Engineer: The target is an anti-sigma factor antagonist from Nonomuraea fuscirosea.

Target sequence: MDDPEEMVCVVSMSVDGRAWIVQVHGFMDFRHAALLREQVDAVLRGAHVPVLIVDLSTVAFCDSSGLSALVYALRRCRNASTHLILTGVRGTQERWMTITGLSRIFDRRPNVTDALPAAAG

Starting binder: SDPEDAKKFLNLLDETLSSIEDEEKQEEFFEKFLDFLYPKLKAYINSPDPGVSFFEFNYEVLKEFIKQQ

Analyst: All structures and binding outcomes here are computed predictions, with no measurement behind them.

Engineer: Does F9I favour or disfavour binding to the target?

Analyst: It is predicted to disfavour binding strongly. Phe9, in the binder's first helix, rests against the target's Ile99. With isoleucine there, the binder finds no reliable placement. The shorter, branched side chain may fail to fill the ring's space, though no contacts are available to confirm that. Phe9 stays.

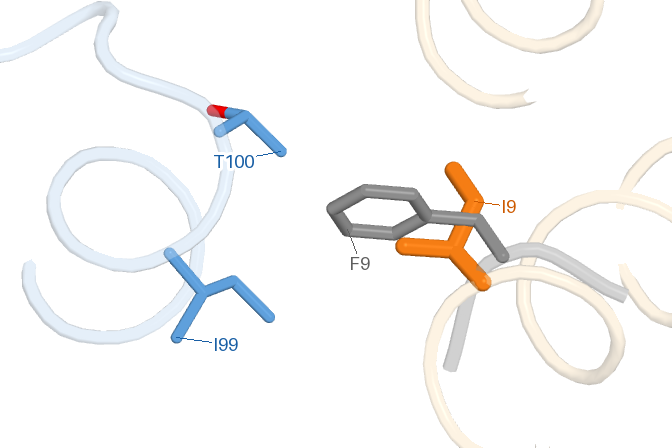
F9I overlaid on the earlier design's pose near target Ile99 and Thr100, with the old side chain gray, the new one orange and target residues blue. Only one of the repeated predictions is pictured each time, with dashes for its possible hydrogen bonds; the text goes by what most predictions agree on, which may be fewer bonds.

Engineer: Would P48I make a stronger or weaker binder?

Analyst: Much weaker, by prediction. Pro48, in the loop after the binder's second helix, makes a backbone hydrogen bond to the target's Arg75. This candidate cannot be placed with confidence either. Proline restricts the backbone, so it may hold the loop in a useful shape, and it is retained.

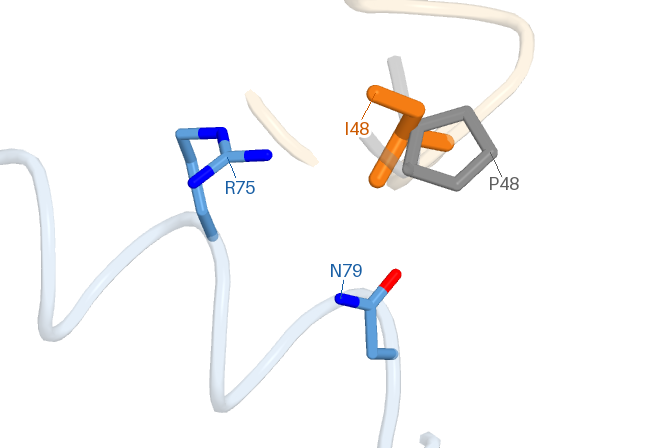
P48I overlaid on the earlier design's pose, near target Arg75 and Asn79.

Engineer: Does the binder bind the target better with F30H?

Analyst: Yes, the prediction is better. Phe30, in the binder's second helix, lies against the target's Thr98 and Ile99. Histidine gives up the Thr98 packing but still touches Ile99 and hydrogen-bonds to its backbone. A ring that can also satisfy a polar group seems to suit this spot. This candidate becomes the parent, the design that further mutations build on.

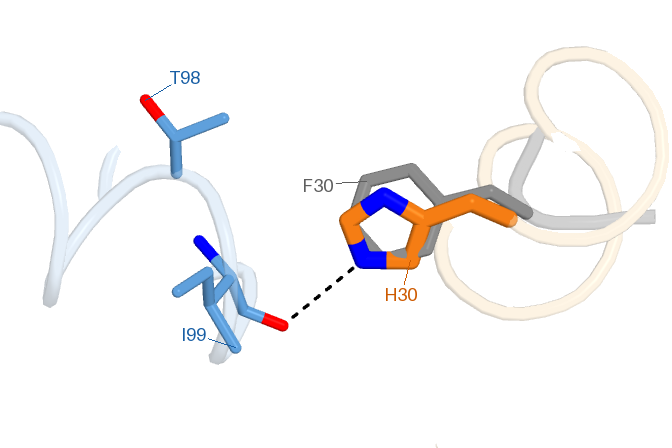
F30H beside target Thr98 and Ile99.

Engineer: Categorise Y38R: affinity-enhancing, affinity-reducing or affinity-neutral.

Analyst: Affinity-reducing, as modelled. Tyr38, in the binder's second helix, leans on the target's Arg104 and Ile105. Arginine instead puts a positive charge near Arg104, and the binder's Asp35 loses its salt bridge to that residue. Repulsion probably outweighs the new contact between binder Lys42 and Ile105. The parent keeps Tyr38.

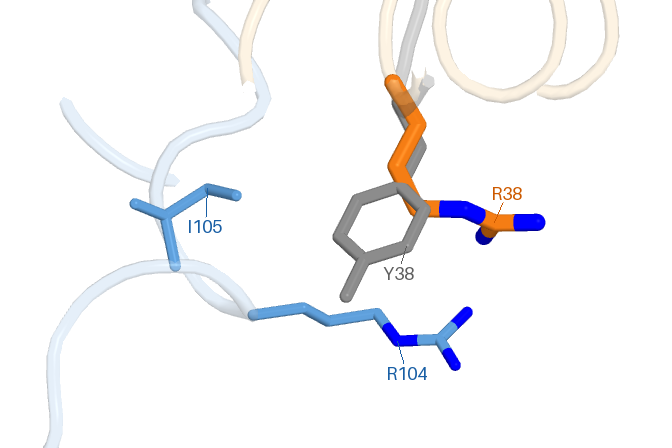
Y38R beside target Arg104 and Ile105.

Engineer: Is it correct to say that F54Y outperforms the parent in binding?

Analyst: No, it is predicted to underperform. Phe54, in the binder's third helix, sits against the target's Val71, Thr100 and Leu102. Tyrosine still meets Val71 and Leu102, reaches Leu67, and trades packing on Thr100 for a hydrogen bond. Binder Leu34 also picks up target Gly101. These contacts do not readily explain the loss; perhaps a hydroxyl is costly to bury in so greasy a patch. Phe54 remains.

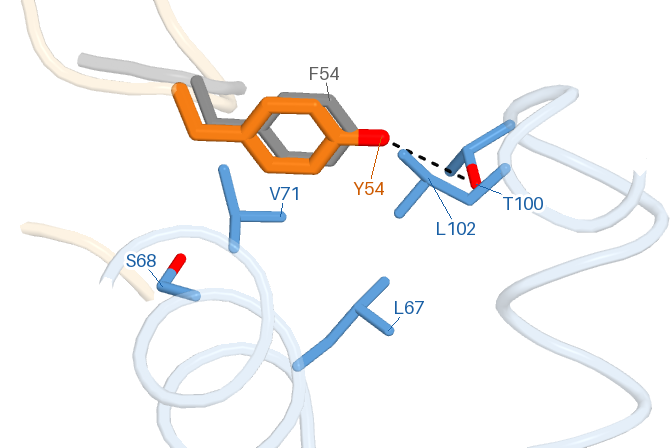
F54Y among target Leu67, Val71, Thr100 and Leu102.

Engineer: Comment on whether L34Q favours or disfavours binding.

Analyst: It does neither in the prediction. Leu34, in the binder's second helix, only grazes the target around Thr98 to Gly101 and Arg104. Glutamine hydrogen-bonds to the Gly101 backbone, and binder Asn58 settles against target Thr100, but binder His30 loses both its bond and its packing with Ile99. The gains and losses appear to cancel, and the mutation is not kept.

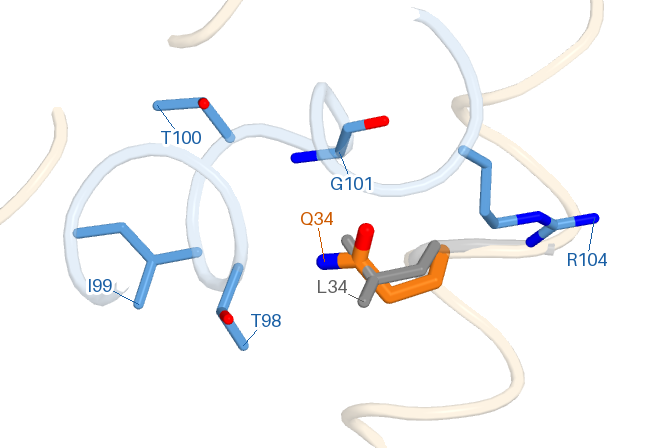
L34Q near target Ile99, Thr100, Gly101 and Arg104.

Engineer: If D35R were made, would you call the result stronger or weaker?

Analyst: Weaker, as computed. Asp35, in the binder's second helix, forms a salt bridge with the target's Arg104. Reversing the charge removes that pairing and leaves the arginine without a lasting partner, while binder Tyr38 shifts from target Ile105 to Gly101. As with Y38R, positive charge seems unwelcome here, so Asp35 stays.

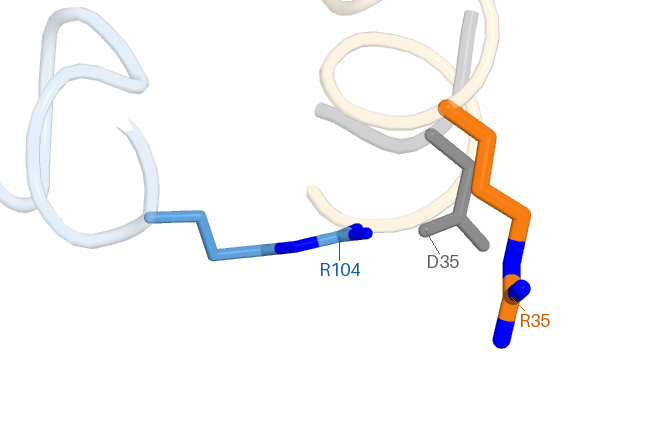
D35R near target Arg104.

Engineer: Is binding better with L41A?

Analyst: No, it is predicted to be far worse. Leu41, in the binder's second helix, covers the target's Gly101, Leu102 and Ile105. Alanine just brushes Ile105, and binder His30 also loses its hold on target Ile99. Shrinking the side chain likely leaves a hydrophobic gap and unsettles the helix's position. The parent keeps leucine.

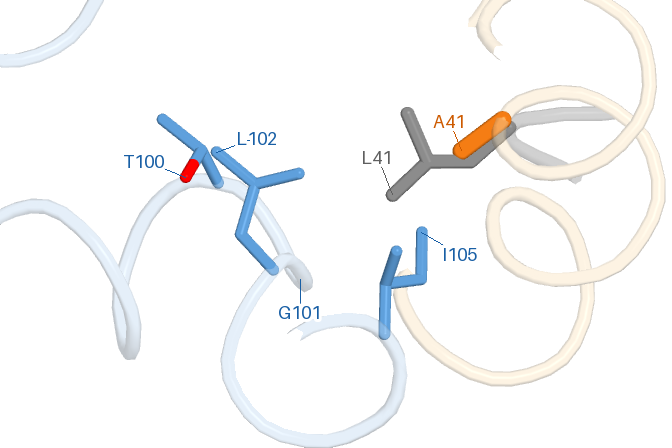
L41A facing target Gly101, Leu102 and Ile105.

Engineer: Is N58Q affinity-enhancing, affinity-reducing or affinity-neutral?

Analyst: Affinity-enhancing, by prediction. Asn58, in the binder's third helix, hardly reaches the target's Thr100. Glutamine carries the same amide on a chain one carbon longer, apparently enough to lie against Thr100 and hydrogen-bond to its backbone. Binder Leu34 also gains contact with target Gly101. N58Q joins F30H in the parent.

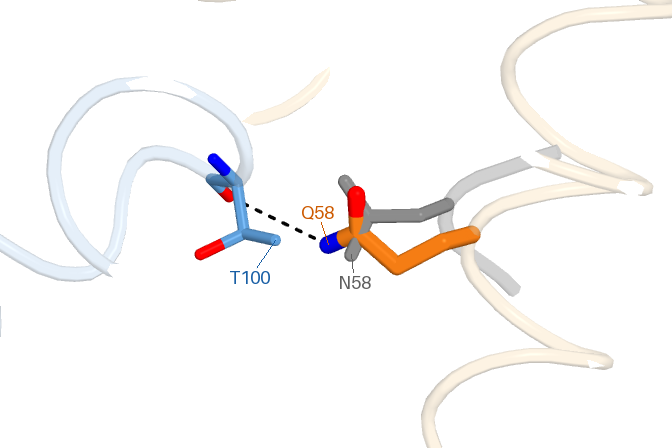
N58Q beside target Thr100.

Engineer: Would it be correct to say that F9Y outperforms the parent?

Analyst: No, it underperforms in the prediction. In this parent, the binder's Phe9 only skims the target's Ile99 and Thr100, as does tyrosine. Binder Tyr44 gains a backbone hydrogen bond to target Arg75, but His30 and Gln58 stop packing against Ile99 and Thr100 respectively. Together with F9I, this suggests that phenylalanine's exact shape helps position other binder residues. It stays.

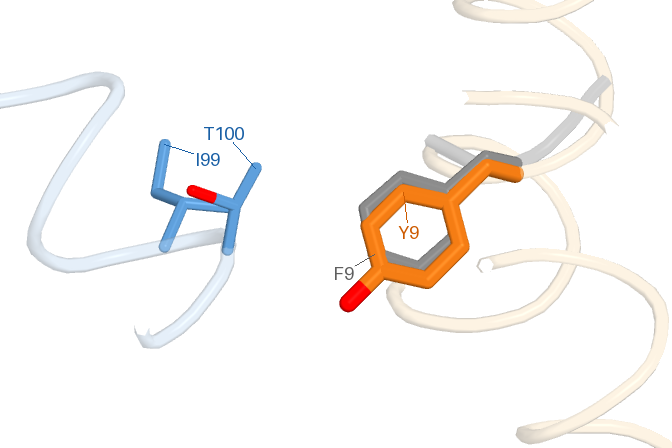
F9Y near target Ile99 and Thr100.

Engineer: Does F55D favour or disfavour binding?

Analyst: It strongly disfavours predicted binding. Phe55, in the binder's third helix, nestles among the target's Ser64, Leu67, Trp96 and Thr100. Aspartate replaces all this with a hydrogen bond to target Ser68. Binder Asp2 loses its own bond to Ser68, Phe54 slides from Thr100 to Ser68, and Gln58 loses its backbone partner. A small charged group is probably a poor substitute in this largely nonpolar pocket. The mutation is dropped.

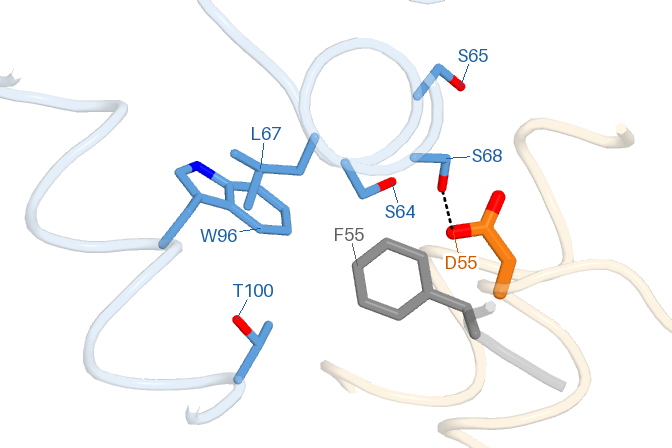
F55D among target Ser64, Leu67, Ser68, Trp96 and Thr100.

Engineer: Would you call Y38H+F55L a stronger or weaker binder?

Analyst: Much weaker, as modelled. The binder's His38 rests on the target's Arg104, as tyrosine does. Leu55, however, touches target Ser64 and Ser68 and misses Leu67, Trp96 and Thr100. Binder Asp2 again loses Ser68, and Phe54 again leaves Thr100. The resemblance to F55D points toward position 55, but the mutations come together, so their effects cannot be separated. Neither is kept.

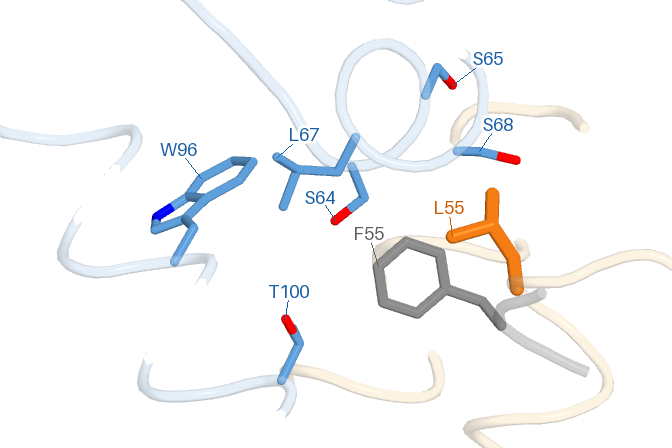
F55L, from Y38H+F55L, among target Ser64, Leu67, Ser68 and Trp96.

Engineer: Does the binder bind better with L37Q+Y44W?

Analyst: Yes, it is expected to bind better. Both positions lie in the binder's second helix and have little contact in the parent. Gln37 now hydrogen-bonds to the backbone of the target's Thr100. The broad ring of Trp44 spreads over target Val71 and Arg75, with a backbone hydrogen bond to Arg75 as well.

Nearby, binder Leu34 and Ile45 gain backbone hydrogen bonds with Arg104 and Arg75 respectively, while Pro48 loses its bond to Arg75 and Leu41 leaves target Leu102. Filling underused positions plausibly explains the net gain, though neither mutation can take the credit alone. Both enter the parent.

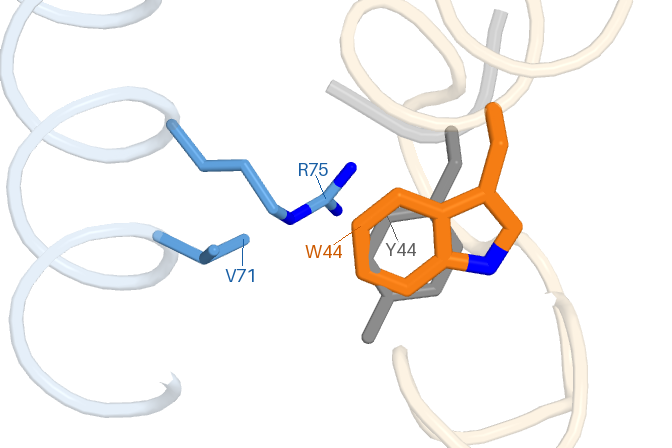
Y44W, from L37Q+Y44W, beside target Val71 and Arg75.

Engineer: How would you categorise the effect of F55A on affinity?

Analyst: Sharply affinity-reducing in the prediction. The binder's Phe55 fills the pocket by the target's Leu67 and Trp96, whereas alanine makes no persistent contact. Binder Asp2 and Phe54 again lose target Ser68 and Thr100. Since alanine adds no charge, the missing ring itself appears to matter. Phe55 stays.

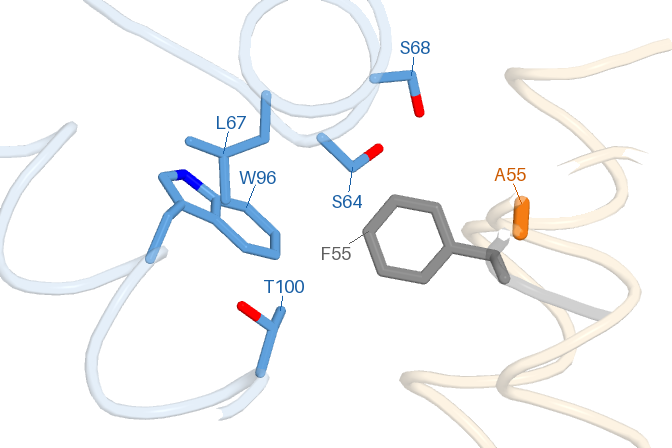
F55A near target Ser64, Leu67, Trp96 and Thr100.

Engineer: Is it correct that H30Q+F55Q outperforms the parent?

Analyst: No, it is predicted to fall far short. The binder's Gln30 only grazes the target's Thr98 and Ile99, without histidine's packing or hydrogen bond. Gln55 trades the ring's pocket contacts for faint ones with target Ser64 and Ser68, and Asp2 and Phe54 suffer the same losses as before. Either mutation could contribute, and neither is kept.

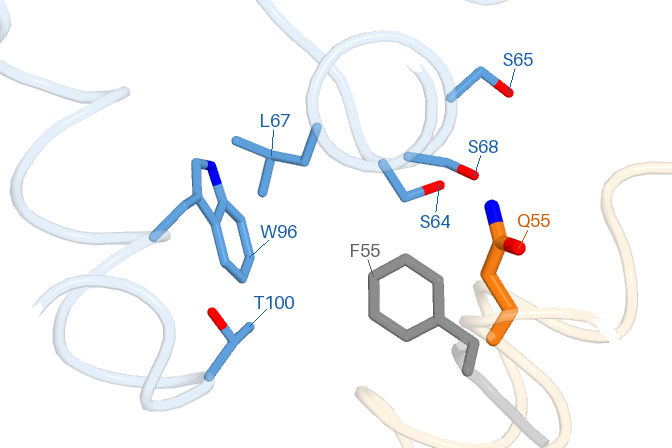
F55Q, from H30Q+F55Q, among target Ser64, Leu67, Ser68 and Trp96.

Engineer: Comment on whether F55Q alone favours or disfavours binding.

Analyst: It strongly disfavours binding, as computed. The binder's Gln55 hydrogen-bonds to the target's Ser68 instead of filling the pocket. Binder Asp2 loses Ser68 and Phe54 moves from Thr100 to Ser68, although Phe9 gains Thr100. F55Q is thus enough for a large loss, leaving the effect of H30Q unresolved. A polar bond seems unable to replace the aromatic packing, and the parent is unchanged.

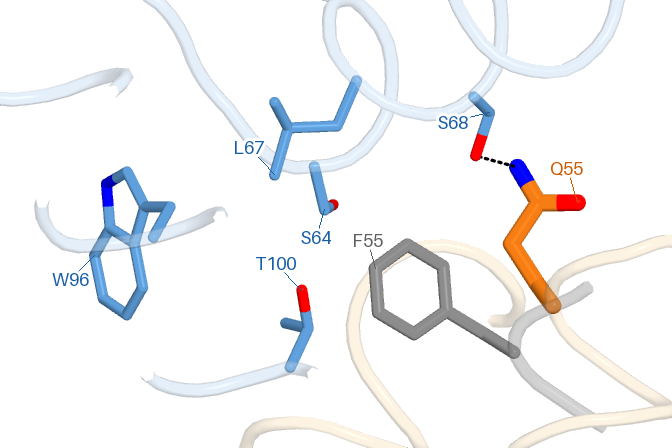
F55Q near target Leu67, Ser68, Trp96 and Thr100.

Engineer: With S47H, would the binder be stronger or weaker?

Analyst: Weaker, by prediction. Ser47, in the loop after the binder's second helix, makes a backbone hydrogen bond to the target's Arg75. Histidine holds no stable contact. Binder Pro48 moves onto Arg75, but Pro50 comes off it and Trp44 loses target Val71. The bulkier residue may reshape the loop, so serine stays.

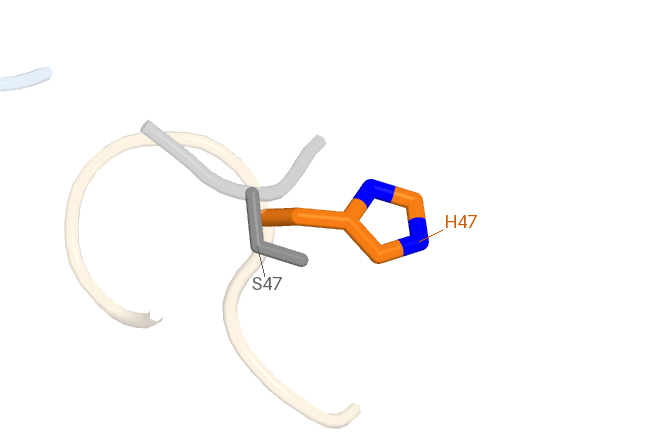
S47H, with no target residue near enough to be drawn.

Engineer: Which design comes out best overall?

Analyst: The one carrying F30H+L37Q+Y44W+N58Q. Its predicted binding is far better than the starting design's, and its interface is modelled with confidence.

Final binder: SDPEDAKKFLNLLDETLSSIEDEEKQEEFHEKFLDFQYPKLKAWINSPDPGVSFFEFQYEVLKEFIKQQ

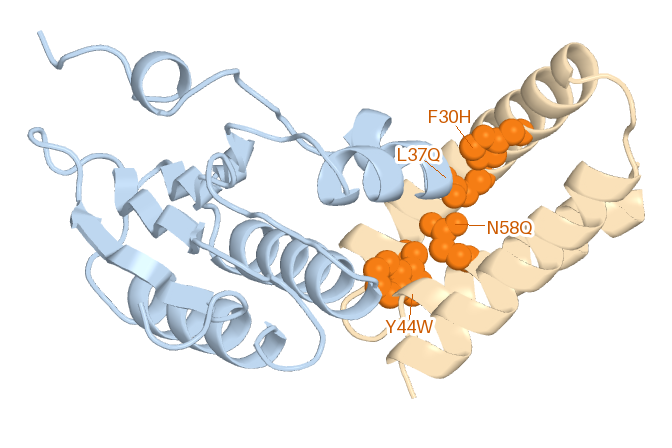
The whole final complex, with the target pale blue, the binder pale orange and side chains that differ from the start as orange spheres.

Engineer: What does this target want from a binder?

Analyst: The predictions favour a hydrophobic centre. The binder's Phe55 fills the pocket at target Leu67 and Trp96, Phe54 covers Val71 and Leu102, and Leu41 meets Ile105. Around it, they favour polar side chains that reach the target's backbone, as His30 does at Ile99 and Gln58 at Thr100. Gln37 and the large aromatic Trp44, which covers target Val71 and Arg75, are supported as a pair. The target's Arg104 suits acidic partners, here binder Glu31 and Asp35, with Tyr38 alongside.

They argue against positive charge near Arg104, shrinking Leu41, replacing Phe55 with small or polar residues, adding a hydroxyl to Phe9 or Phe54, and disturbing the binder's Ser47 and Pro48 loop. An added hydrogen bond is favoured mainly when the surrounding packing survives.